How does a small protein take hold of a sheet that presents both polar backbone and greasy side chains? Backbone groups need hydrogen-bond partners once water is displaced, while nonpolar surfaces need a cover of matching shape. That was the problem posed by our target, a bacterial amidophosphoribosyltransferase, or the portion of it given here. Every structure I describe was generated by computer, and every effect on binding was predicted from those structures rather than measured.

The target sequence was: MLAEIKGLNEECGIFGVWNHPAAANITYYGLHSLQHRGQEGAGIVSTDGAVLRGHRNLGLLADVFKHGELDGLKGTGAIGHVRYATAAGKV

The starting design, an 82-residue minibinder, was: QRYGLPADYENFPSPRAGVRFVLMSLRLLRYLFPDEEVDVDERDYEYEVRDGKVFVRSKDGSVEAVVERVSDNPLIVIIRLN

Backbone model:
Amino acid sequence: MLAEIKGLNEECGIFGVWNHPAAANITYYGLHSLQHRGQEGAGIVSTDGAVLRGHRNLGLLADVFKHGELDGLKGTGAIGHVRYATAAGKV
Amino acid sequence: QRYGLPADYENFPSPRAGVRFVLMSLRLLRYLFPDEEVDVDERDYEYEVRDGKVFVRSKDGSVEAVVERVSDNPLIVIIRLN
Repeated sequence: MLAEIKGLNEECGIFGVWNHPAAANITYYGLHSLQHRGQEGAGIVSTDGAVLRGHRNLGLLADVFKHGELDGLKGTGAIGHVRYATAAGKV
Repeated sequence: QRYGLPADYENFPSPRAGVRFVLMSLRLLRYLFPDEEVDVDERDYEYEVRDGKVFVRSKDGSVEAVVERVSDNPLIVIIRLN
């Protein structure tokens, strides 16, 4: 029952990329393929193995990253996610 | 290390690698959403490998995830939280 409800209202998709100099960009692209129309938030964190850099906000993936924020997410590893309203609560 | 690949990622799909990908993702989700309460202790999770995927569940039932390695080079992993 809960799985059927969650299937209709998927709460989170996570995409991770490692061993690539454009890890954050590939993560963004992958999240786009996971995105649903009801999505209310997105974020990406990148790392060089020691330091995290992140960007997140409310809104659709493209709106969250529309001002070139991906350029600041350096590193060969990245993880990102997309969220729906019932899961996020806050940004 | 802290924010790098799980130690046994080369053996994916393996039960341990799948759990470690989930835990690393939850740690990074806490960085993005610090008010989220997530358990990052490996001992609180169980797993099953099925159809080339790792199904991960916390023992208290609060987390269910499916981990799939969809590319080897670059390494790309998808995690779907239920």

The binder's fourth strand paired with the target backbone at Ile14, Gly16 and Trp18. Its second helix lay across the target's sheet, from Trp18 over Val45 and Leu52 to Arg56, with loops contributing on either side. Each candidate carried a replacement made on the best design so far, which I will call the incumbent.

The first candidate was I78R, in the fourth strand, and due to this replacement the predicted interaction was undermined. The binder's Ile78 had rested against the target's Phe15, whereas the arginine version could not be placed with confidence. Trading a branched hydrocarbon for a flexible, charged chain may have cost packing in this setting.

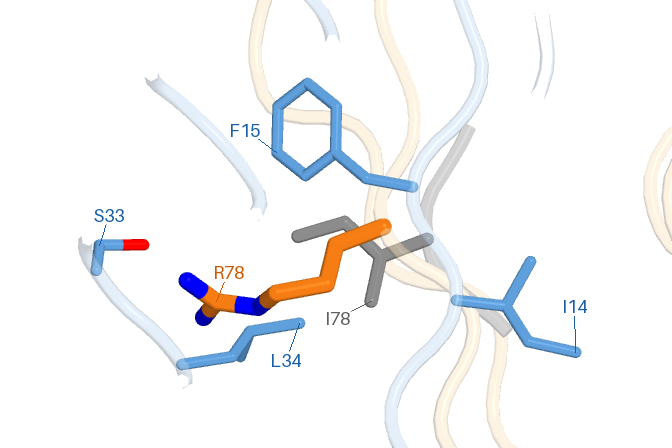
I78R is shown near the target's Ile14 and Phe15, with the old side chain in gray, the new one in orange and target residues in blue. Only one of the repeated predictions is pictured each time, with dashes for its possible hydrogen bonds; some don't hold up in repeat predictions, and the text doesn't count them.

Grafting P74I onto the incumbent greatly improved its predicted grip, and this replacement was carried forward. At the start of the fourth strand, isoleucine touched the target's His20, just as proline had. Elsewhere, the binder's Tyr3 gained a backbone hydrogen bond to target Gly49, and its Ser25 gained a hydrogen bond to target Trp18 and contact with target Ile79. The binder's Leu75 and Val77 stopped packing against that tryptophan. Proline restricts the backbone, so my inference is that removing it let the wider interface settle.

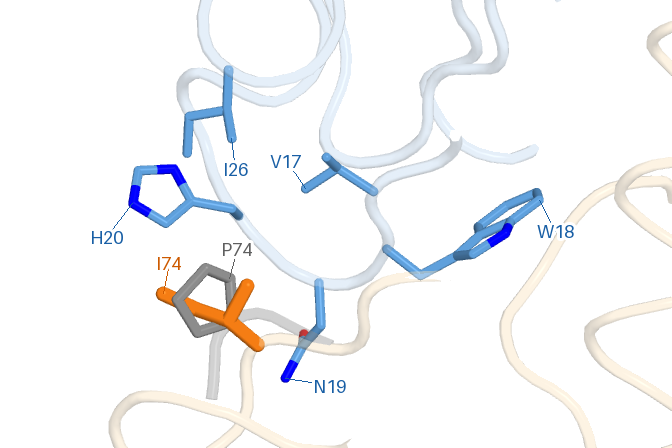
P74I is shown beside the target's Val17, Trp18, Asn19 and His20.

With V66Y, in the third strand, the binder was predicted to hold the target less firmly. Valine had only grazed the target's Ile5, and tyrosine made fuller contact, but the backbone hydrogen bond from binder Asn73 to target Asn19 disappeared. Accommodating the ring may have shifted the binder at a cost greater than the local gain.

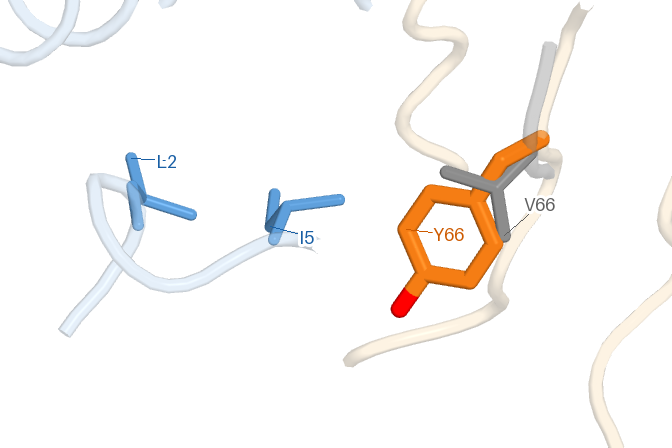
V66Y is shown with the target's Leu2 and Ile5.

At the same position, the expected effect of V66E on affinity was strongly detrimental. The light touch on target Ile5 gave way to no lasting contact. Taken with the tyrosine result, this suggested that the position suited a compact nonpolar residue, with neither a ring to fit nor a charge to keep hydrated.

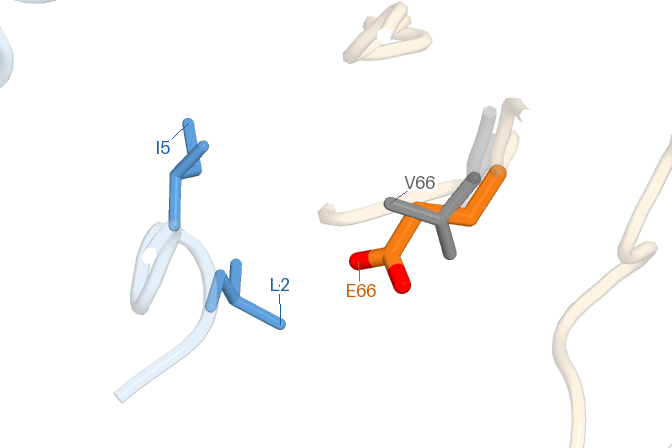
V66E is shown near the target's Leu2 and Ile5.

Then I78R came up again, now alongside Ile74. If it were made here, the prediction ran, binding would probably be improved, and this candidate became the incumbent. Ile78 had by now been touching the target's Leu2, Ile5 and Phe15; arginine kept Phe15 and exchanged the others for target Cys12. Arginine's hydrocarbon stem can pack while its charged tip stays in water. Since the same replacement had lost earlier, its benefit apparently depended on the arrangement that came with P74I.

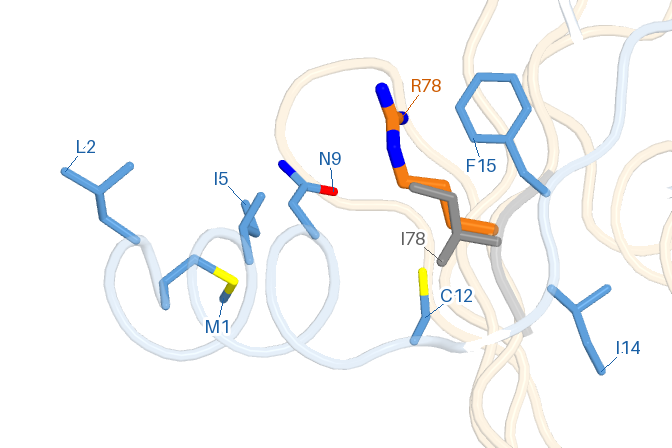
I78R is shown among the target's Leu2, Ile5, Cys12 and Phe15.

Due to L28Y, in the second helix, the modelled interaction was severely undermined. Leucine had nestled among the target's Trp18, Val45, Leu52 and Ile79, and no reliable arrangement emerged with tyrosine. That nonpolar hollow probably had little room for a longer, rigid side chain ending in a hydroxyl.

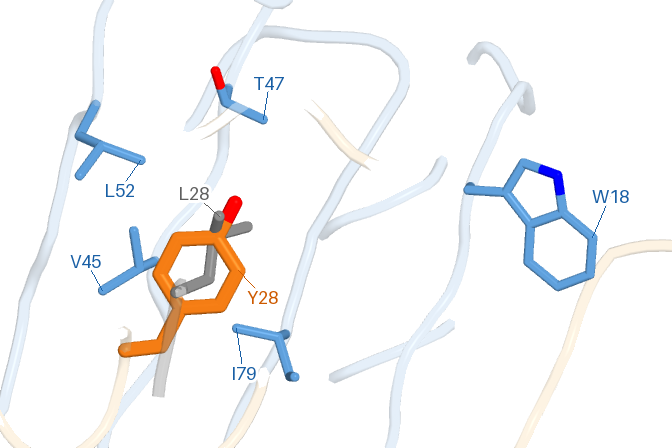
L28Y is shown amid the target's Trp18, Val45, Leu52 and Ile79.

Grafting L32Y onto the incumbent, one helical turn along, greatly loosened its predicted grip. Leucine had covered the target's Gly43, Ile44, Val45 and Arg56, with a backbone hydrogen bond to that arginine. Tyrosine gave up Ile44 and that bond, reaching target Gly54 and hydrogen-bonding to the backbone of target His55. Farther off, binder Tyr3 left target Ala50, binder Tyr31 left target Val45, and the salt bridge from binder Asp35 to target Arg83 broke. The larger ring seems to have won its hydrogen bond by disturbing the surrounding fit.

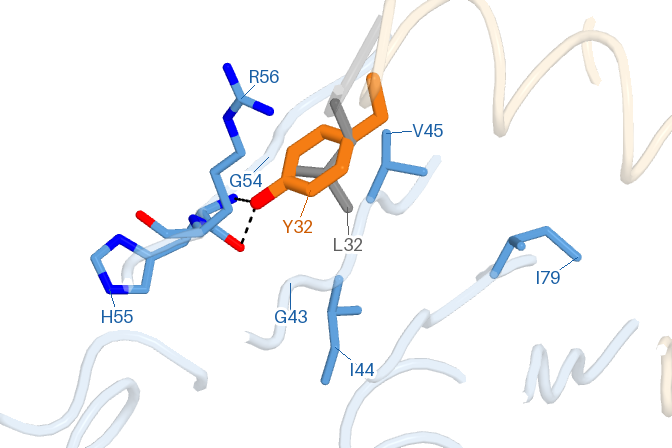
L32Y is shown with the target's Gly43, Val45, Gly54, His55 and Arg56.

With F21D, earlier in that helix, the binder held the target far less firmly in the prediction. Phenylalanine had leaned on the target's Trp18, while the aspartate version had no dependable placement. A short carboxylate would be a poor substitute for a broad nonpolar surface next to an indole ring.

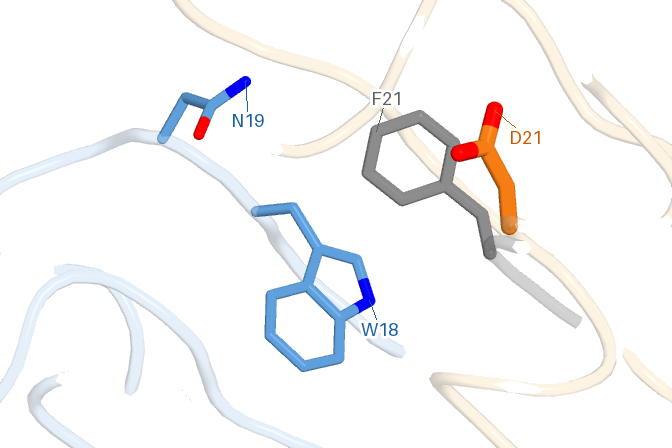
F21D is shown laid onto the earlier design's pose, near the target's Trp18 and Asn19.

The computed effect of S25L, in the same helix, was strongly detrimental to affinity. Serine had hydrogen-bonded to the target's Trp18 and touched its Ile79; with leucine, the geometry was uncertain. Leucine's side chain cannot make that bond and needs more space, so even these greasy surroundings appeared to favor a small polar residue.

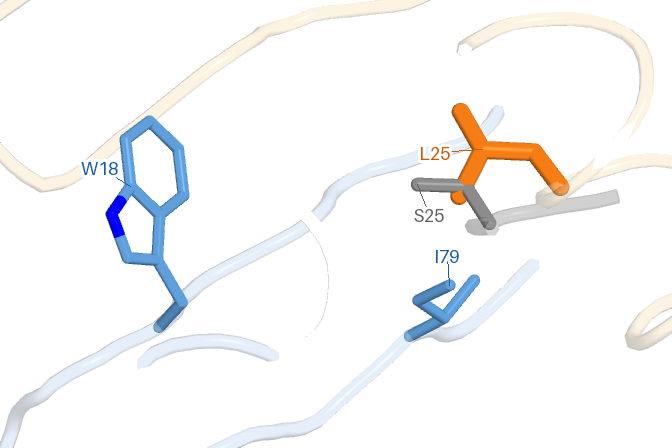
S25L is shown beside the target's Trp18 and Ile79.

If Y3R were made in the binder's opening loop, binding was expected to be badly compromised. Tyrosine had lain against the target's Thr47, Gly49, Ala50 and Leu52, with its backbone bonded to that of Gly49. Arginine found no stable partner, and a new contact between binder Arg80 and target Leu8 did not compensate. The ring had probably helped seat the loop.

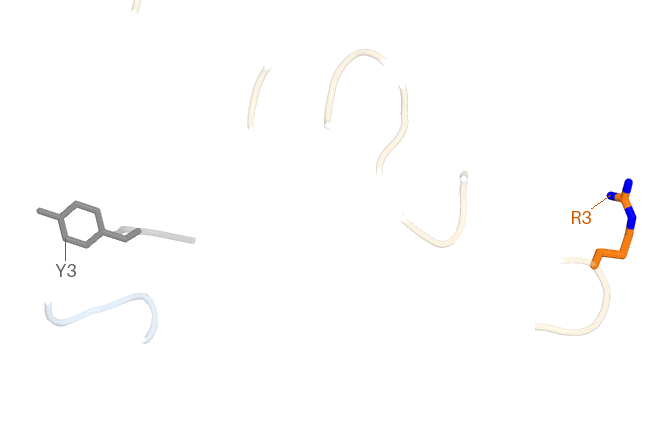
Y3R is shown with the old binder laid onto the new pose and no target residue close enough to draw.

Due to Y3N, the predicted interaction was also sharply undermined. Asparagine kept neither the tyrosine's packing nor its backbone bond to target Gly49. Because a small neutral amide failed as a long cation had, the missing aromatic surface was a likelier explanation than charge alone.

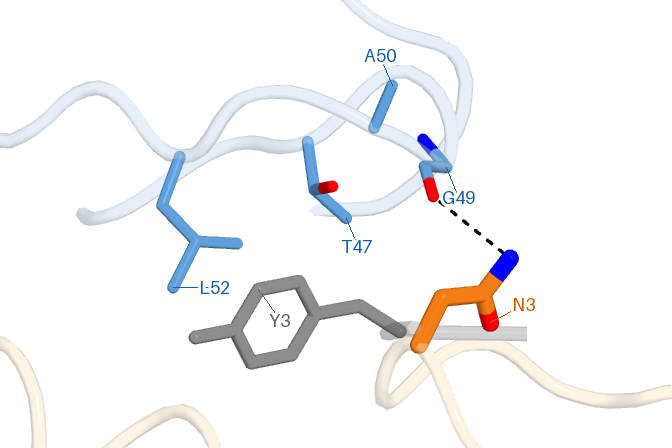
Y3N is shown with the target's Thr47, Gly49, Ala50 and Leu52.

Grafting I74E onto the incumbent loosened its modelled grip a great deal. Isoleucine had sat against the target's His20, and the glutamate candidate yielded no trustworthy pose. Simply being free of proline was therefore not enough. This end of the strand seemed to need nonpolar packing or isoleucine's preference for an extended backbone as well.

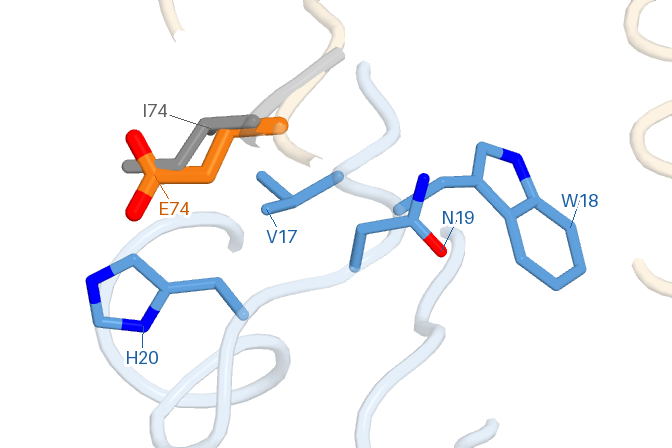
I74E is shown laid onto the earlier design's pose, beside the target's Val17 through His20.

With F21W, the binder was expected to hold the target much less firmly. The helix's phenylalanine contact with target Trp18 again gave way to an uncertain arrangement. Tryptophan preserves aromatic character but adds bulk, so together with the aspartate result it suggested that size and chemistry both mattered here.

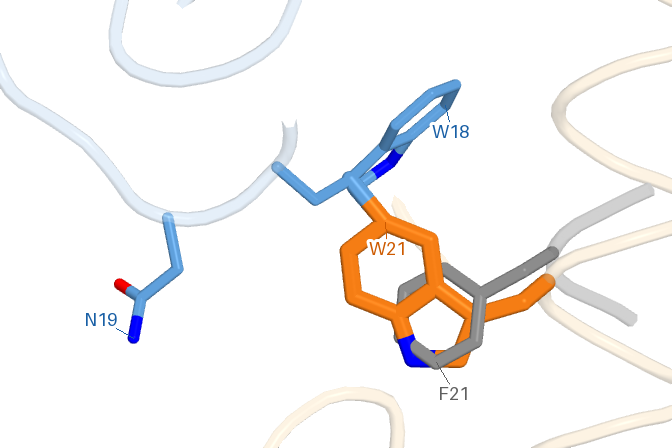
F21W is shown next to the target's Trp18 and Asn19.

The predicted effect of V77I, in the middle of the fourth strand, was heavily detrimental to affinity. Isoleucine retained valine's backbone bond to target Gly16 and added packing against Gly16 and target Trp18, but binder Asp35 lost its salt bridge to target Arg83. One extra carbon may have acted as a wedge, although the contacts alone did not explain so large a loss.

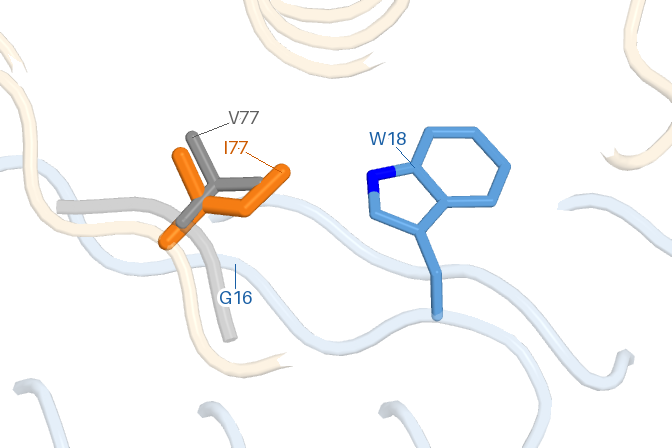
V77I is shown with the target's Gly16 and Trp18.

If F33N were made in the loop after the second helix, the calculation suggested, binding would probably be compromised. Phenylalanine had spanned the target's Gly43, Arg56, His81, Arg83 and Val91. Asparagine instead hydrogen-bonded to His81 and the Val91 backbone. Binder Tyr3 also lost its bond to target Gly49 and its contact with Ala50, and the binder's Asp35 salt bridge went. The new polar bonds apparently could not replace the ring's broad coverage.

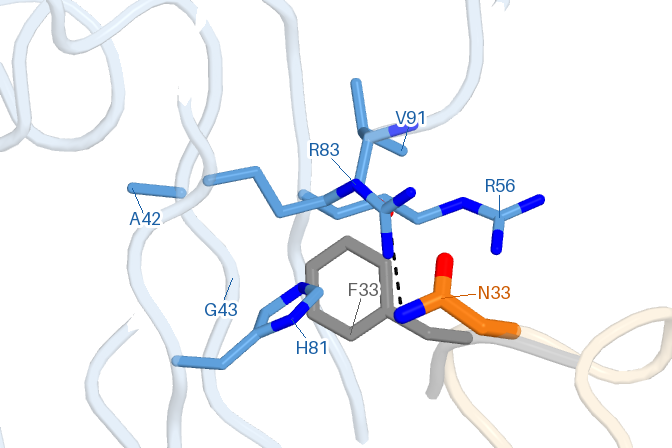
F33N is shown among the target's Gly43, Arg56, His81, Arg83 and Val91.

Due to L81Q, at the far end of the fourth strand, the computed interaction was greatly undermined. Leucine had covered target Ile14, whereas glutamine made no persistent contact. The binder's Gln1 reached target Ala50 and its Tyr9 touched and hydrogen-bonded to target Asn19, but its Tyr3 lost Ala50 and the Gly49 bond, and its Ser25 lost the bond to target Trp18. I infer that a nonpolar anchor here helped position the whole binder.

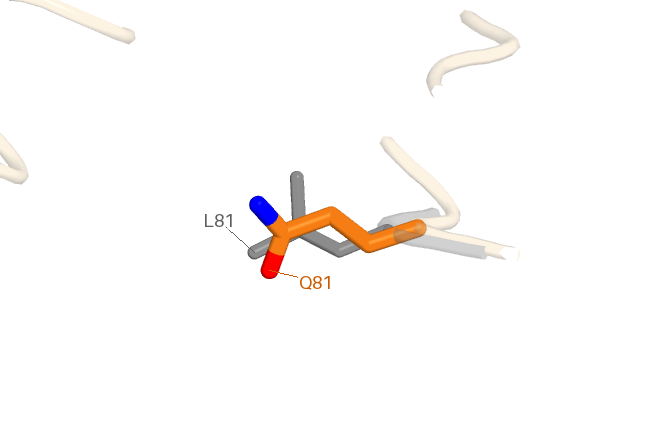
L81Q is shown with the old binder laid onto the new pose and no target residue within drawing range.

Grafting L5N onto the incumbent improved its predicted grip, and the replacement was kept. In the opening loop, leucine had touched target Trp18, while asparagine had no regular target contact. However, Tyr9 in the binder's first helix now settled against target Trp18 and Asn19, as binder Tyr3 released target Ala50. The benefit was plausibly indirect, with a residue comfortable in water making way for the tyrosine.

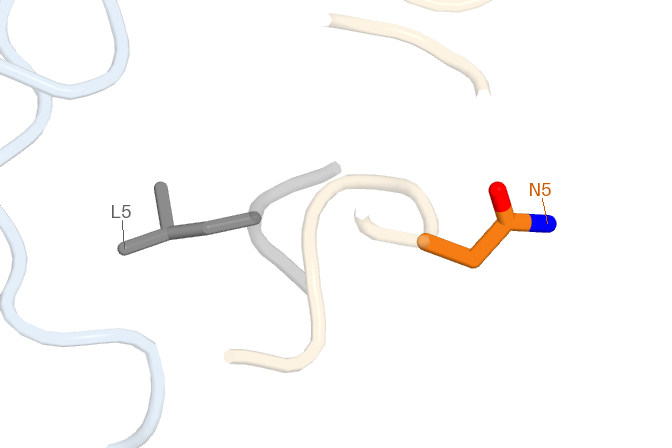
L5N is shown with the old binder laid onto the new pose and no target residue near enough to include.

With I79M, in the fourth strand, the binder was predicted to hold the target far less firmly. Methionine preserved isoleucine's backbone bond and packing with target Ile14. Binder Leu28 gained target Thr47, but the binder's Leu29, Phe33 and Asp35 lost their respective contacts with target His81, Gly43 and Arg83. The local contacts offered no explanation; perhaps the stiffer, branched isoleucine had better supported the neighboring helix.

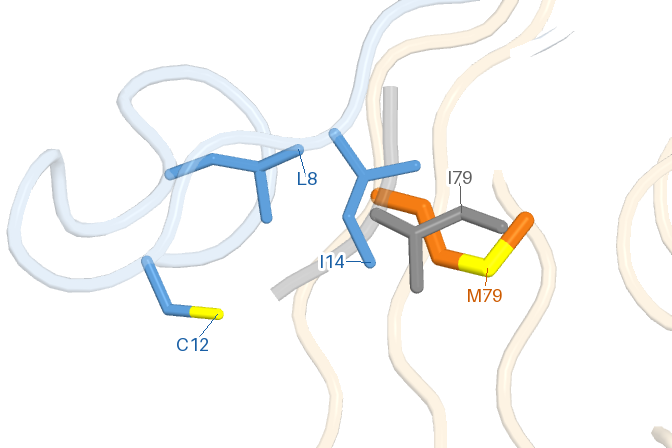
I79M is shown near the target's Leu8, Cys12 and Ile14.

The best design overall thus carried L5N/P74I/I78R, and it was predicted to bind far better than the start, with a confidently modelled interface.

Its sequence was: QRYGNPADYENFPSPRAGVRFVLMSLRLLRYLFPDEEVDVDERDYEYEVRDGKVFVRSKDGSVEAVVERVSDNILIVRIRLN

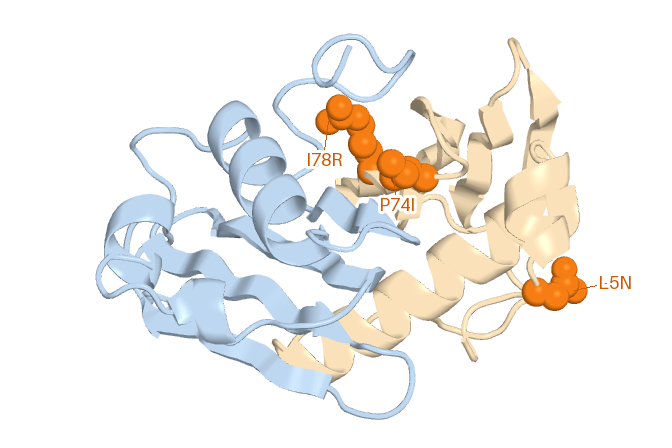
The whole final complex is shown with the target in pale blue, the binder in pale orange and the side chains of L5N/P74I/I78R as orange spheres.

So what did this target want? The predictions favored a binder strand paired with the target's Ile14, Gly16 and Trp18, bearing closely fitted nonpolar side chains: the binder's Ile74, Val77, Ile79 and Leu81. Arginine suited binder position 78 only once Ile74 was present. Across the sheet, they favored the binder's Phe21, Leu28 and Leu32, with its small Ser25 hydrogen-bonding to target Trp18. At the margins, they preferred aromatic rings at binder positions 3 and 33, compact valine at 66, and asparagine over leucine at 5, with binder Tyr9 meeting the target's tryptophan instead. They argued against enlarging side chains that already fitted, swapping the branched residue at binder position 79 for a flexible one, and making the nonpolar anchors polar, even when a new hydrogen bond came with the exchange.